# Side-chain swaps in a nanobody modelled against an Hpt domain-containing protein

The target was an Hpt domain-containing protein from Cloacibacillus porcorum.

Target sequence: MGNAPLFEKMLCKFLTDQSFSEARKSFESCEWQSFMRNVHTLKGLSGNLSINVIYNTASQIVSLLRANDLEGAKALFPSLEEEYGAVSKAIGLAAEAD

Starting nanobody, numbered sequentially: QVQLQESGGGLVQAGGSLRLSCAASGNTSNIAIMGWYRQAPGKERELVAGITSRGSTDYADSVKGRFTISRDNAKNTVYLQMNSLKPEDTAVYYCAVGKLILGRDTYLEDYWGQGTQVTVSS

Predicted structure:
Amino acid sequence: MGNAPLFEKMLCKFLTDQSFSEARKSFESCEWQSFMRNVHTLKGLSGNLSINVIYNTASQIVSLLRANDLEGAKALFPSLEEEYGAVSKAIGLAAEAD
Amino acid sequence: QVQLQESGGGLVQAGGSLRLSCAASGNTSNIAIMGWYRQAPGKERELVAGITSRGSTDYADSVKGRFTISRDNAKNTVYLQMNSLKPEDTAVYYCAVGKLILGRDTYLEDYWGQGTQVTVSS
């Protein structure tokens, strides 16, 4: 109770949402339409919680994919991974395998 | 550095209504969730309701259907409409804000209002 973040239940929805994990799988299997769908969903979730760093990176990835700039989008995915990891850790649910 | 200013508490008869307001000021960027907790005498502080910037809500089971939370993002203000009030709703109600701090380290910071008394008489 004392160390849990305020509104923990609502924040945990960010961590249980599968959009990031599905985006990573799609990226690894070169499924670019699925990748765009999942990054777009993550963008929406991040905007809902005012997680602007993820929102901005996800928006850029979606825009690049829509413009058929696959290499540009691929180049930004490591940044999204790092940002997602940092925010997930901050929310208090450590879901990393590291 | 977020300051929270609450208003709207008071005394009301069972079955009545009250509307609480809480305005956030200061560094209000990256406020993820705003809402209300309450603490009755001799009890632990408990969540009443929370709302995200896009309007997603969560309510304690004991208030569902009677309380409605809303948010005006332009004013950084959260409201709690409390209808069909019961004596067990008597408590100090605290505005609460969860803010995501981004920088070298990323972490959550919690802010609390001063509390406003709600008393529901039989």

All structures and binding outcomes described here were computed rather than measured.

## Round 1: Ser56 to Leu

Binder Ser56, in CDR2, hydrogen-bonded to target Asn48. With leucine there, predicted affinity was lower. Leu56 only grazed target Met10, and neighbouring hydrogen bonds to Asn48 were rearranged or lost, suggesting a poorly compensated polar loss. The starting design remained the baseline.

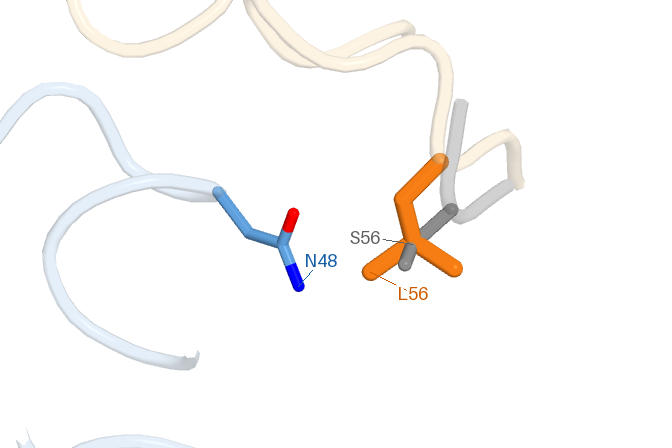
Ser56 to Leu beside target Asn48, with the old side chain gray, the new one orange and the target blue. In every panel, a dashed line is a polar contact in that particular model; the text counts only contacts that most of the models share.

## Round 2: Thr52 to Phe

In CDR2, Thr52 rested against target Asn48 and hydrogen-bonded to it. Phenylalanine was predicted to diminish binding and was dropped. Its ring reached target Met10 and Leu49, but this packing may not have repaid the lost hydrogen bonds in this background.

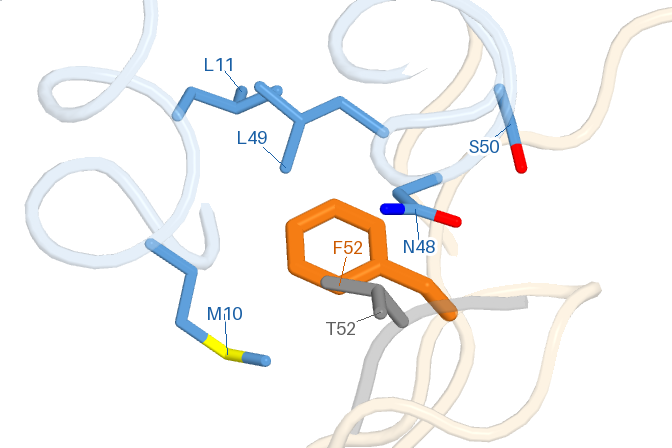
Thr52 to Phe among target Met10, Asn48 and Leu49.

## Round 3: Ala32 to Ile, Arg54 to Lys, Asp58 to Ile

CDR1 Ala32 grazed target Leu11, Asn48 and Leu49. In CDR2, Arg54 hydrogen-bonded to the target's Gly44 backbone and lay against Gly47 and Asn48, while Asp58 formed a salt bridge with target Lys9. The triple swap had lower predicted affinity and was discarded. Ile32 added packing against target Leu11, Leu49 and Ser50, perhaps too little to offset losing the Gly44 bond and the salt bridge.

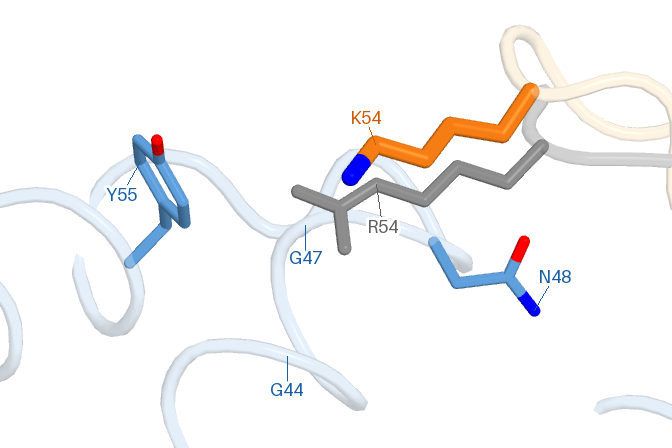
Arg54 to Lys near target Gly44, Gly47 and Asn48.

## Round 4: Ala32 to Trp, Asp58 to Glu

Binder Ala32 scarcely reached the target, whereas Asp58 met target Lys9 and Met10. Together, the swaps were predicted to diminish binding, so neither was kept. Trp32 contacted target Leu11 and Ser50 and hydrogen-bonded to the Leu49 backbone, while Glu58 moved the salt bridge to target Lys13. Hydrogen bonds lost by binder Asn30 and Ile31 may have outweighed these gains here.

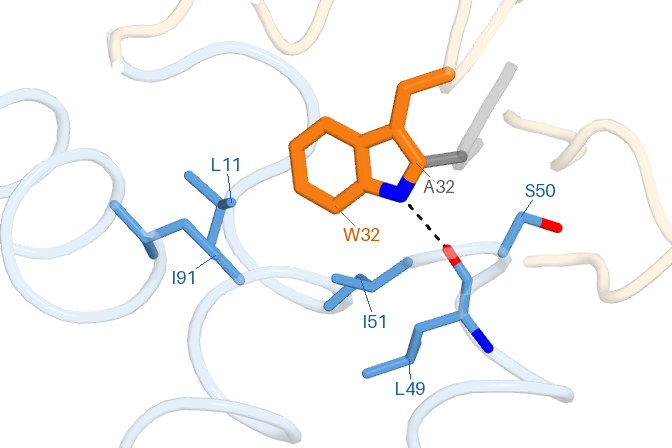
Ala32 to Trp beside target Leu11, Leu49 and Ser50.

## Round 5: Thr52 to Phe, Asp58 to Glu, Asp110 to Ile

Binder Thr52 and Asp58 engaged target Asn48 and Lys9, respectively, and CDR3 Asp110 touched target Leu6. Predicted affinity was far lower after the swaps, and the baseline stood. No reliable pose emerged to show which was responsible.

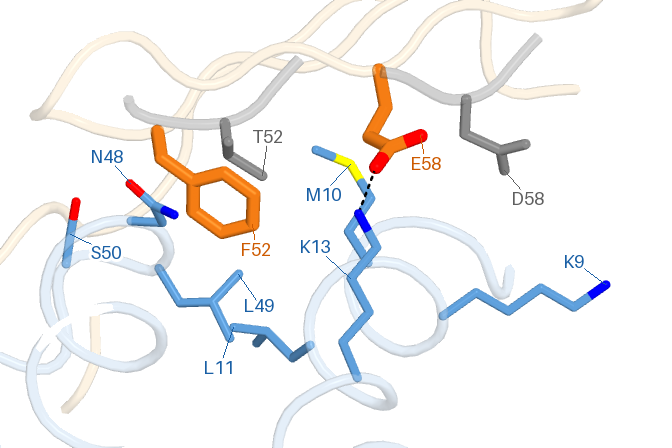
Thr52 to Phe and Asp58 to Glu near target Lys9, Met10, Lys13 and Asn48.

## Round 6: Asn30 to Leu, Tyr107 to Phe

CDR1 Asn30 hydrogen-bonded to target Asn52, and CDR3 Tyr107 brushed target Ala90. The pair was predicted to diminish binding sharply and was dropped. Both swaps removed polar groups, a possible cost that the uncertain pose could not confirm.

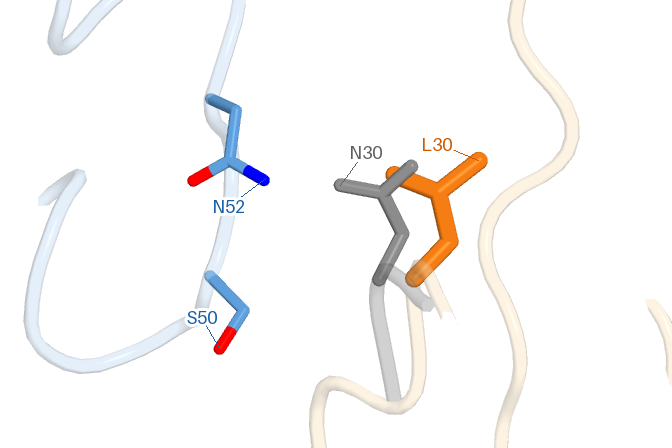
Asn30 to Leu, overlaid on the baseline pose, with target Ser50 and Asn52.

## Round 7: Ile33 to Phe, Arg54 to His

CDR1 Ile33 sat among target Phe7, Met10, Leu11 and Leu49, while binder Arg54 reached target Gly44. Predicted affinity was much lower, and both swaps were discarded. The complex was not reliably modelled; crowding by phenylalanine or histidine's shorter reach might have contributed.

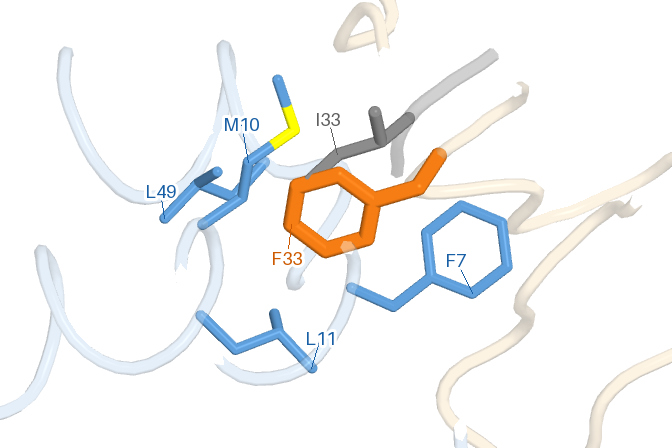
Ile33 to Phe among target Phe7, Met10, Leu11 and Leu49.

## Round 8: Ser53 to Asp

CDR2 Ser53 hydrogen-bonded to the target's Ser50 and its Gly47 and Asn48 backbones. Aspartate gave lower predicted affinity, so serine stayed. Asp53 bonded only to target Ser50, probably because a carboxylate cannot donate hydrogen bonds to backbone carbonyls as a hydroxyl can.

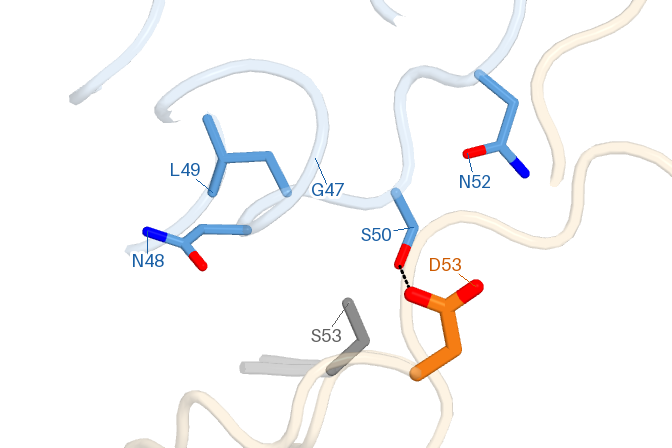
Ser53 to Asp beside target Gly47, Asn48 and Ser50.

## Round 9: Arg54 to Ser

Binder Arg54 stretched across target Gly47 and Asn48 to Gly44. Serine was predicted to diminish binding greatly and was rejected. The resulting pose was uncertain, but so short a side chain presumably could not span that surface.

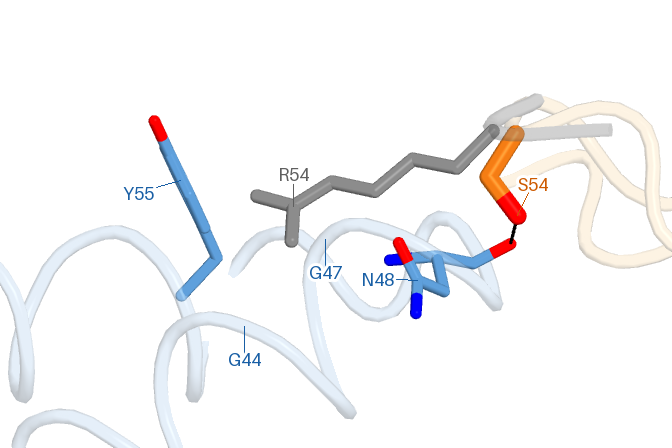
Arg54 to Ser with target Gly44, Gly47, Asn48 and Tyr55.

## Round 10: Arg54 to Lys

This swap preserved the charge of binder Arg54 while replacing the group that bonded to target Gly44. Predicted affinity was lower, and arginine remained. Lys54 still lay against target Gly47 and Asn48 but lacked the Gly44 bond, suggesting that arginine's hydrogen-bonding geometry mattered beyond its charge.

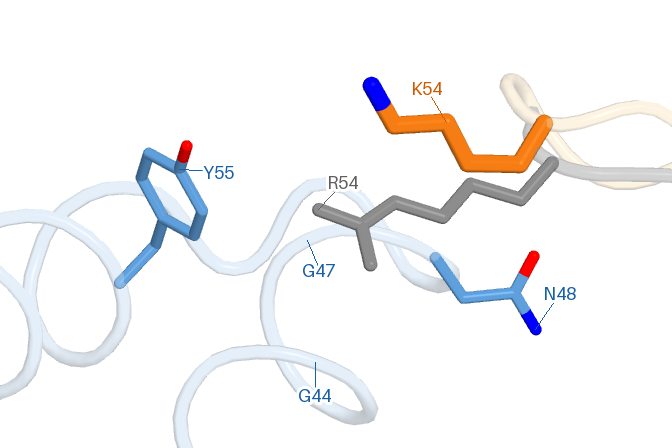
Arg54 to Lys with target Gly44, Gly47, Asn48 and Tyr55.

## Round 11: Asn30 to Arg, Arg54 to Lys

Binder Asn30 and Arg54 hydrogen-bonded to target Asn52 and Gly44, respectively. Swapping both gave far lower predicted affinity, leaving the baseline unchanged. There was no dependable pose, but the milder result for Lys54 alone implied an added penalty from Arg30.

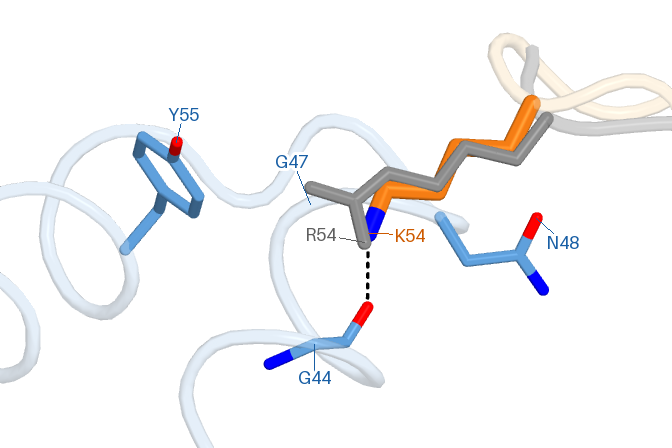
Arg54 to Lys beside target Gly44, Gly47 and Asn48.

## Round 12: Ile33 to Pro

Binder Ile33 occupied the hydrophobic patch of target Phe7, Met10, Leu11 and Leu49. Proline was predicted to diminish binding and was not kept. It retained only Phe7 and Leu11, so its compact ring probably covered the patch less well.

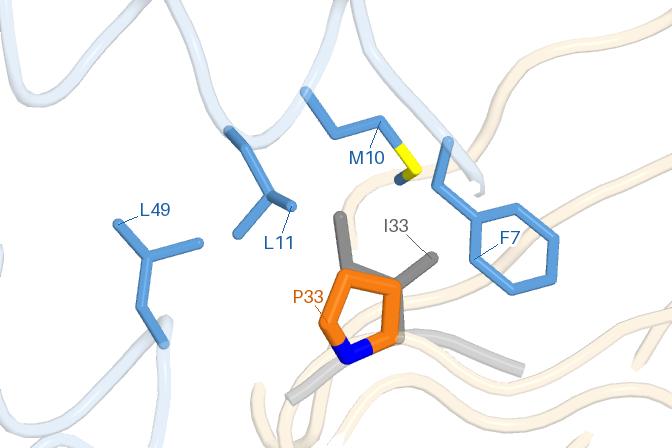
Ile33 to Pro among target Phe7, Met10, Leu11 and Leu49.

## Round 13: Asn30 to Ser, Thr52 to Glu, Tyr111 to Leu

Binder Asn30 bonded to target Asn52, binder Thr52 bonded to target Asn48, and CDR3 Tyr111 skimmed target Leu6. With all three replaced, predicted affinity was far lower, and the baseline held. The nanobody could not be placed reliably, leaving the cause unresolved.

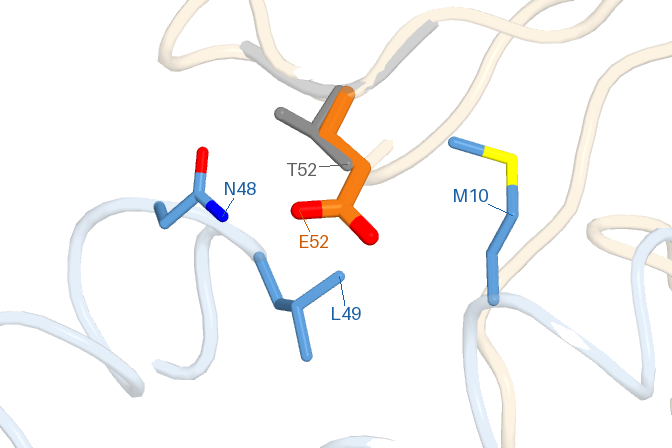
Thr52 to Glu, overlaid on the baseline pose, with target Met10, Asn48 and Leu49.

## Round 14: Asn30 to Trp

Binder Asn30, the hydrogen-bond partner of target Asn52, was swapped alone. Tryptophan was predicted to diminish binding severely and was discarded. As with every Asn30 variant, no trustworthy pose appeared, hinting that asparagine supported the loop's shape or fit, although only this round isolated the position.

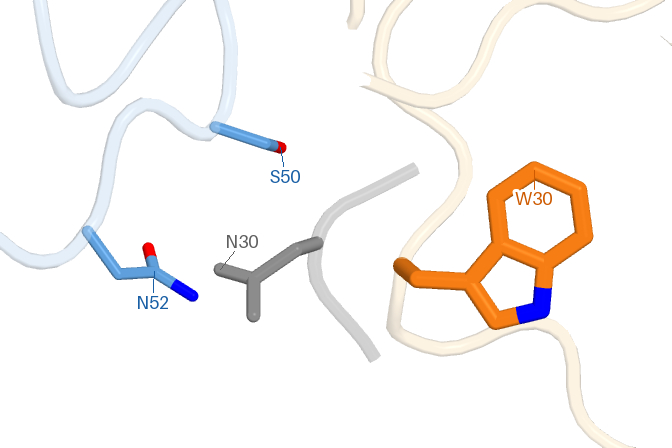
Asn30 to Trp near target Ser50 and Asn52.

## Round 15: Gly50 to Asn

The binder's Gly50, in CDR2, made only glancing contact with target Phe7 and Met10. Predicted affinity was far lower with asparagine, so glycine stayed. The pose was unreliable, but there may have been no room for this side chain.

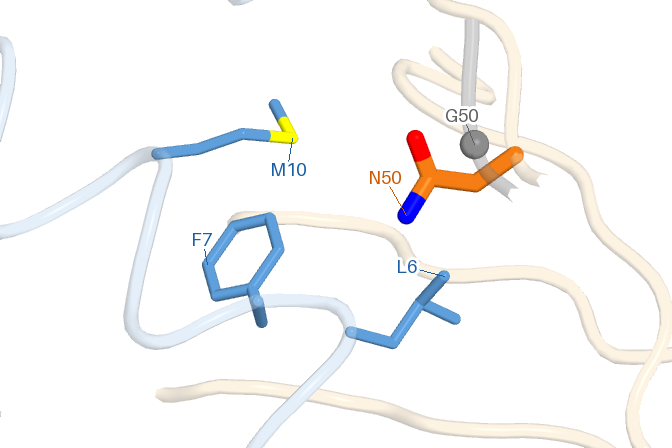
Gly50 to Asn near target Leu6, Phe7 and Met10.

## Round 16: Ala32 to Trp, Thr52 to Phe

Binder Ala32 lightly touched target Leu11, Asn48 and Leu49, and binder Thr52 hydrogen-bonded to Asn48. The pair was predicted to boost binding, and this design became the baseline.

Trp32 nestled against target Leu11, Ser50, Ile51 and Ile91 and hydrogen-bonded to the Leu49 backbone. Phe52 covered target Met10, Leu49 and Ser50. Binder Asn30 and Ile31 lost their bonds to target Asn52 and Ser50, but binder Arg54 took up both partners. Phe52 alone and Trp32 with Glu58 had each lowered predicted affinity, so the rings probably worked together, favoring an arrangement that buried hydrophobic surface while keeping polar groups paired.

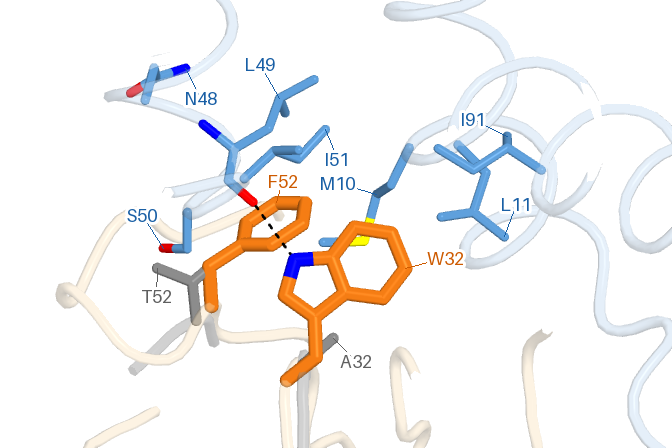
Ala32 to Trp and Thr52 to Phe, with the old binder overlaid on the new pose, near target Met10, Leu11, Leu49 and Ile91.

## Round 17: Arg54 to Phe, Thr106 to Tyr

Binder Arg54 now hydrogen-bonded to target Ser50 and Asn52, while CDR3 Thr106 leaned on target Ala86 and Val87 in a helix. These swaps gave much lower predicted affinity and were dropped. No reliable complex was obtained; losing arginine's polar end or crowding the helix were both plausible causes.

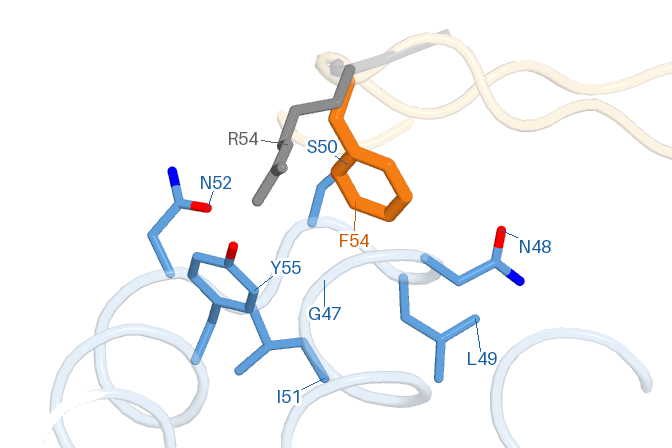
Arg54 to Phe, overlaid on the baseline pose, with target Gly47, Ser50 and Asn52.

## Round 18: Tyr107 to Arg

Binder Tyr107 made marginal contact with target Ala90. Predicted affinity was higher with arginine, which joined the baseline. Arg107 likewise only brushed Ala90, so the contacts did not explain the gain.

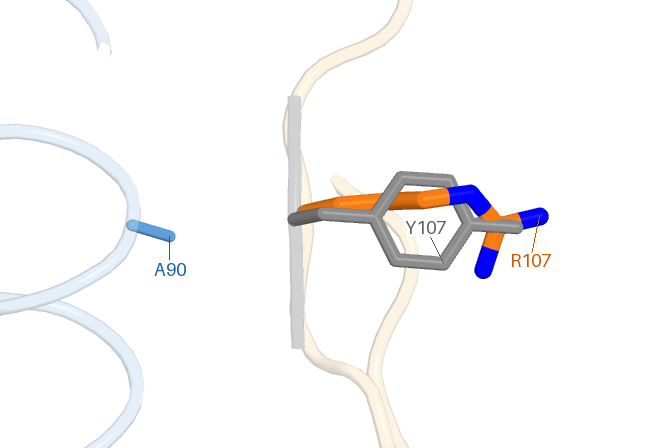
Tyr107 to Arg beside target Ala90.

## Round 19: Ser56 to Leu, Asp58 to Glu, Gly98 to Leu

In this baseline, binder Ser56 hydrogen-bonded to the target's Asn48 backbone, Asp58 touched target Met10, and CDR3 Gly98 grazed target Leu6 and Phe7. The three swaps were predicted to boost binding and were retained.

Leu56 rested on target Asn48, Glu58 formed salt bridges with target Lys9 and Lys13, and Leu98 packed against target Leu6 and Phe7. Binder Leu108 also reached target Ala94, though binder Trp32 lost a hydrogen bond and Leu47 and Phe52 lost some packing. Glutamate's longer reach and the added hydrophobic coverage probably outweighed those losses. No single swap could be credited, and both Leu56 and Glu58 had appeared in discarded designs.

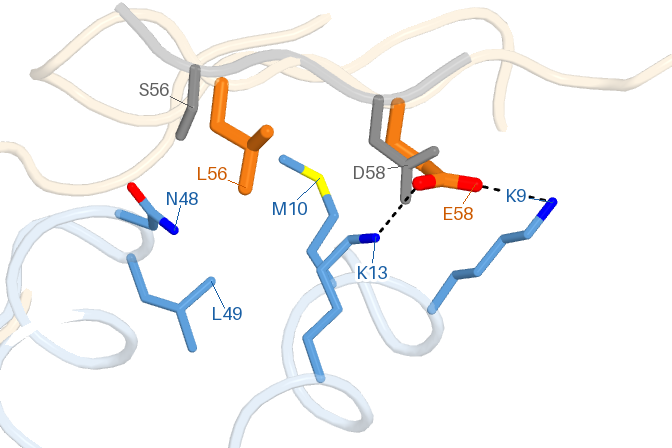
Asp58 to Glu and Ser56 to Leu near target Lys9, Met10, Lys13 and Asn48.

## The final design and what the predictions favor

The best design combined Trp32, Phe52, Leu56, Glu58, Leu98 and Arg107, and its predicted affinity was far higher than the starting nanobody's, with a confidently modelled interface.

Final sequence: QVQLQESGGGLVQAGGSLRLSCAASGNTSNIWIMGWYRQAPGKERELVAGIFSRGLTEYADSVKGRFTISRDNAKNTVYLQMNSLKPEDTAVYYCAVLKLILGRDTRLEDYWGQGTQVTVSS

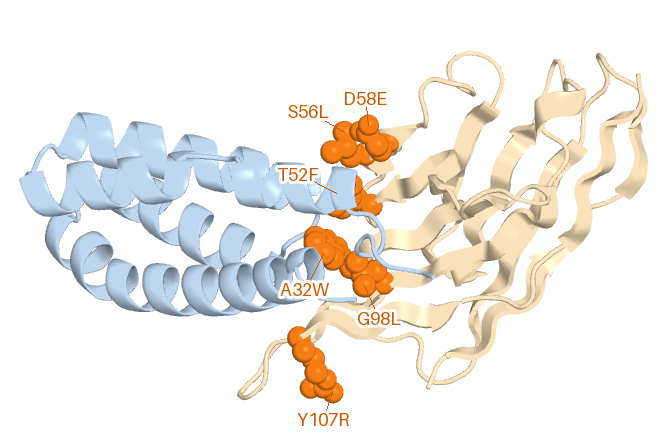
The final complex, with the target pale blue, the binder pale orange and the changed side chains as orange spheres.

The predictions favored broad hydrophobic coverage of this target. Binder Trp32 and Phe52, introduced together, joined Ile33 over the patch around target Met10, Leu11 and Leu49. Framework Tyr37, Leu47 and Trp112, with CDR3 Ala96 and Leu98, surrounded target Leu6 and Phe7. Binder Leu100, Leu102 and Leu108 extended the coverage to target Ile51, Val53 and Ile91, respectively.

The favored polar contacts came from a small hydroxyl at binder position 53 and arginine at 54, facing target Gly47 through Asn52, and an acidic side chain at 58, facing target Lys9 and Lys13. Arginine was also preferred at binder position 107, for no evident structural reason.

The predictions argued against replacing binder Asn30 or Arg54, even with lysine at the latter, and against proline at 33, asparagine at 50 or aspartate at 53. They also favored judging swaps in combination, since Phe52 and Leu56 each lowered predicted affinity alone yet belonged to the best design.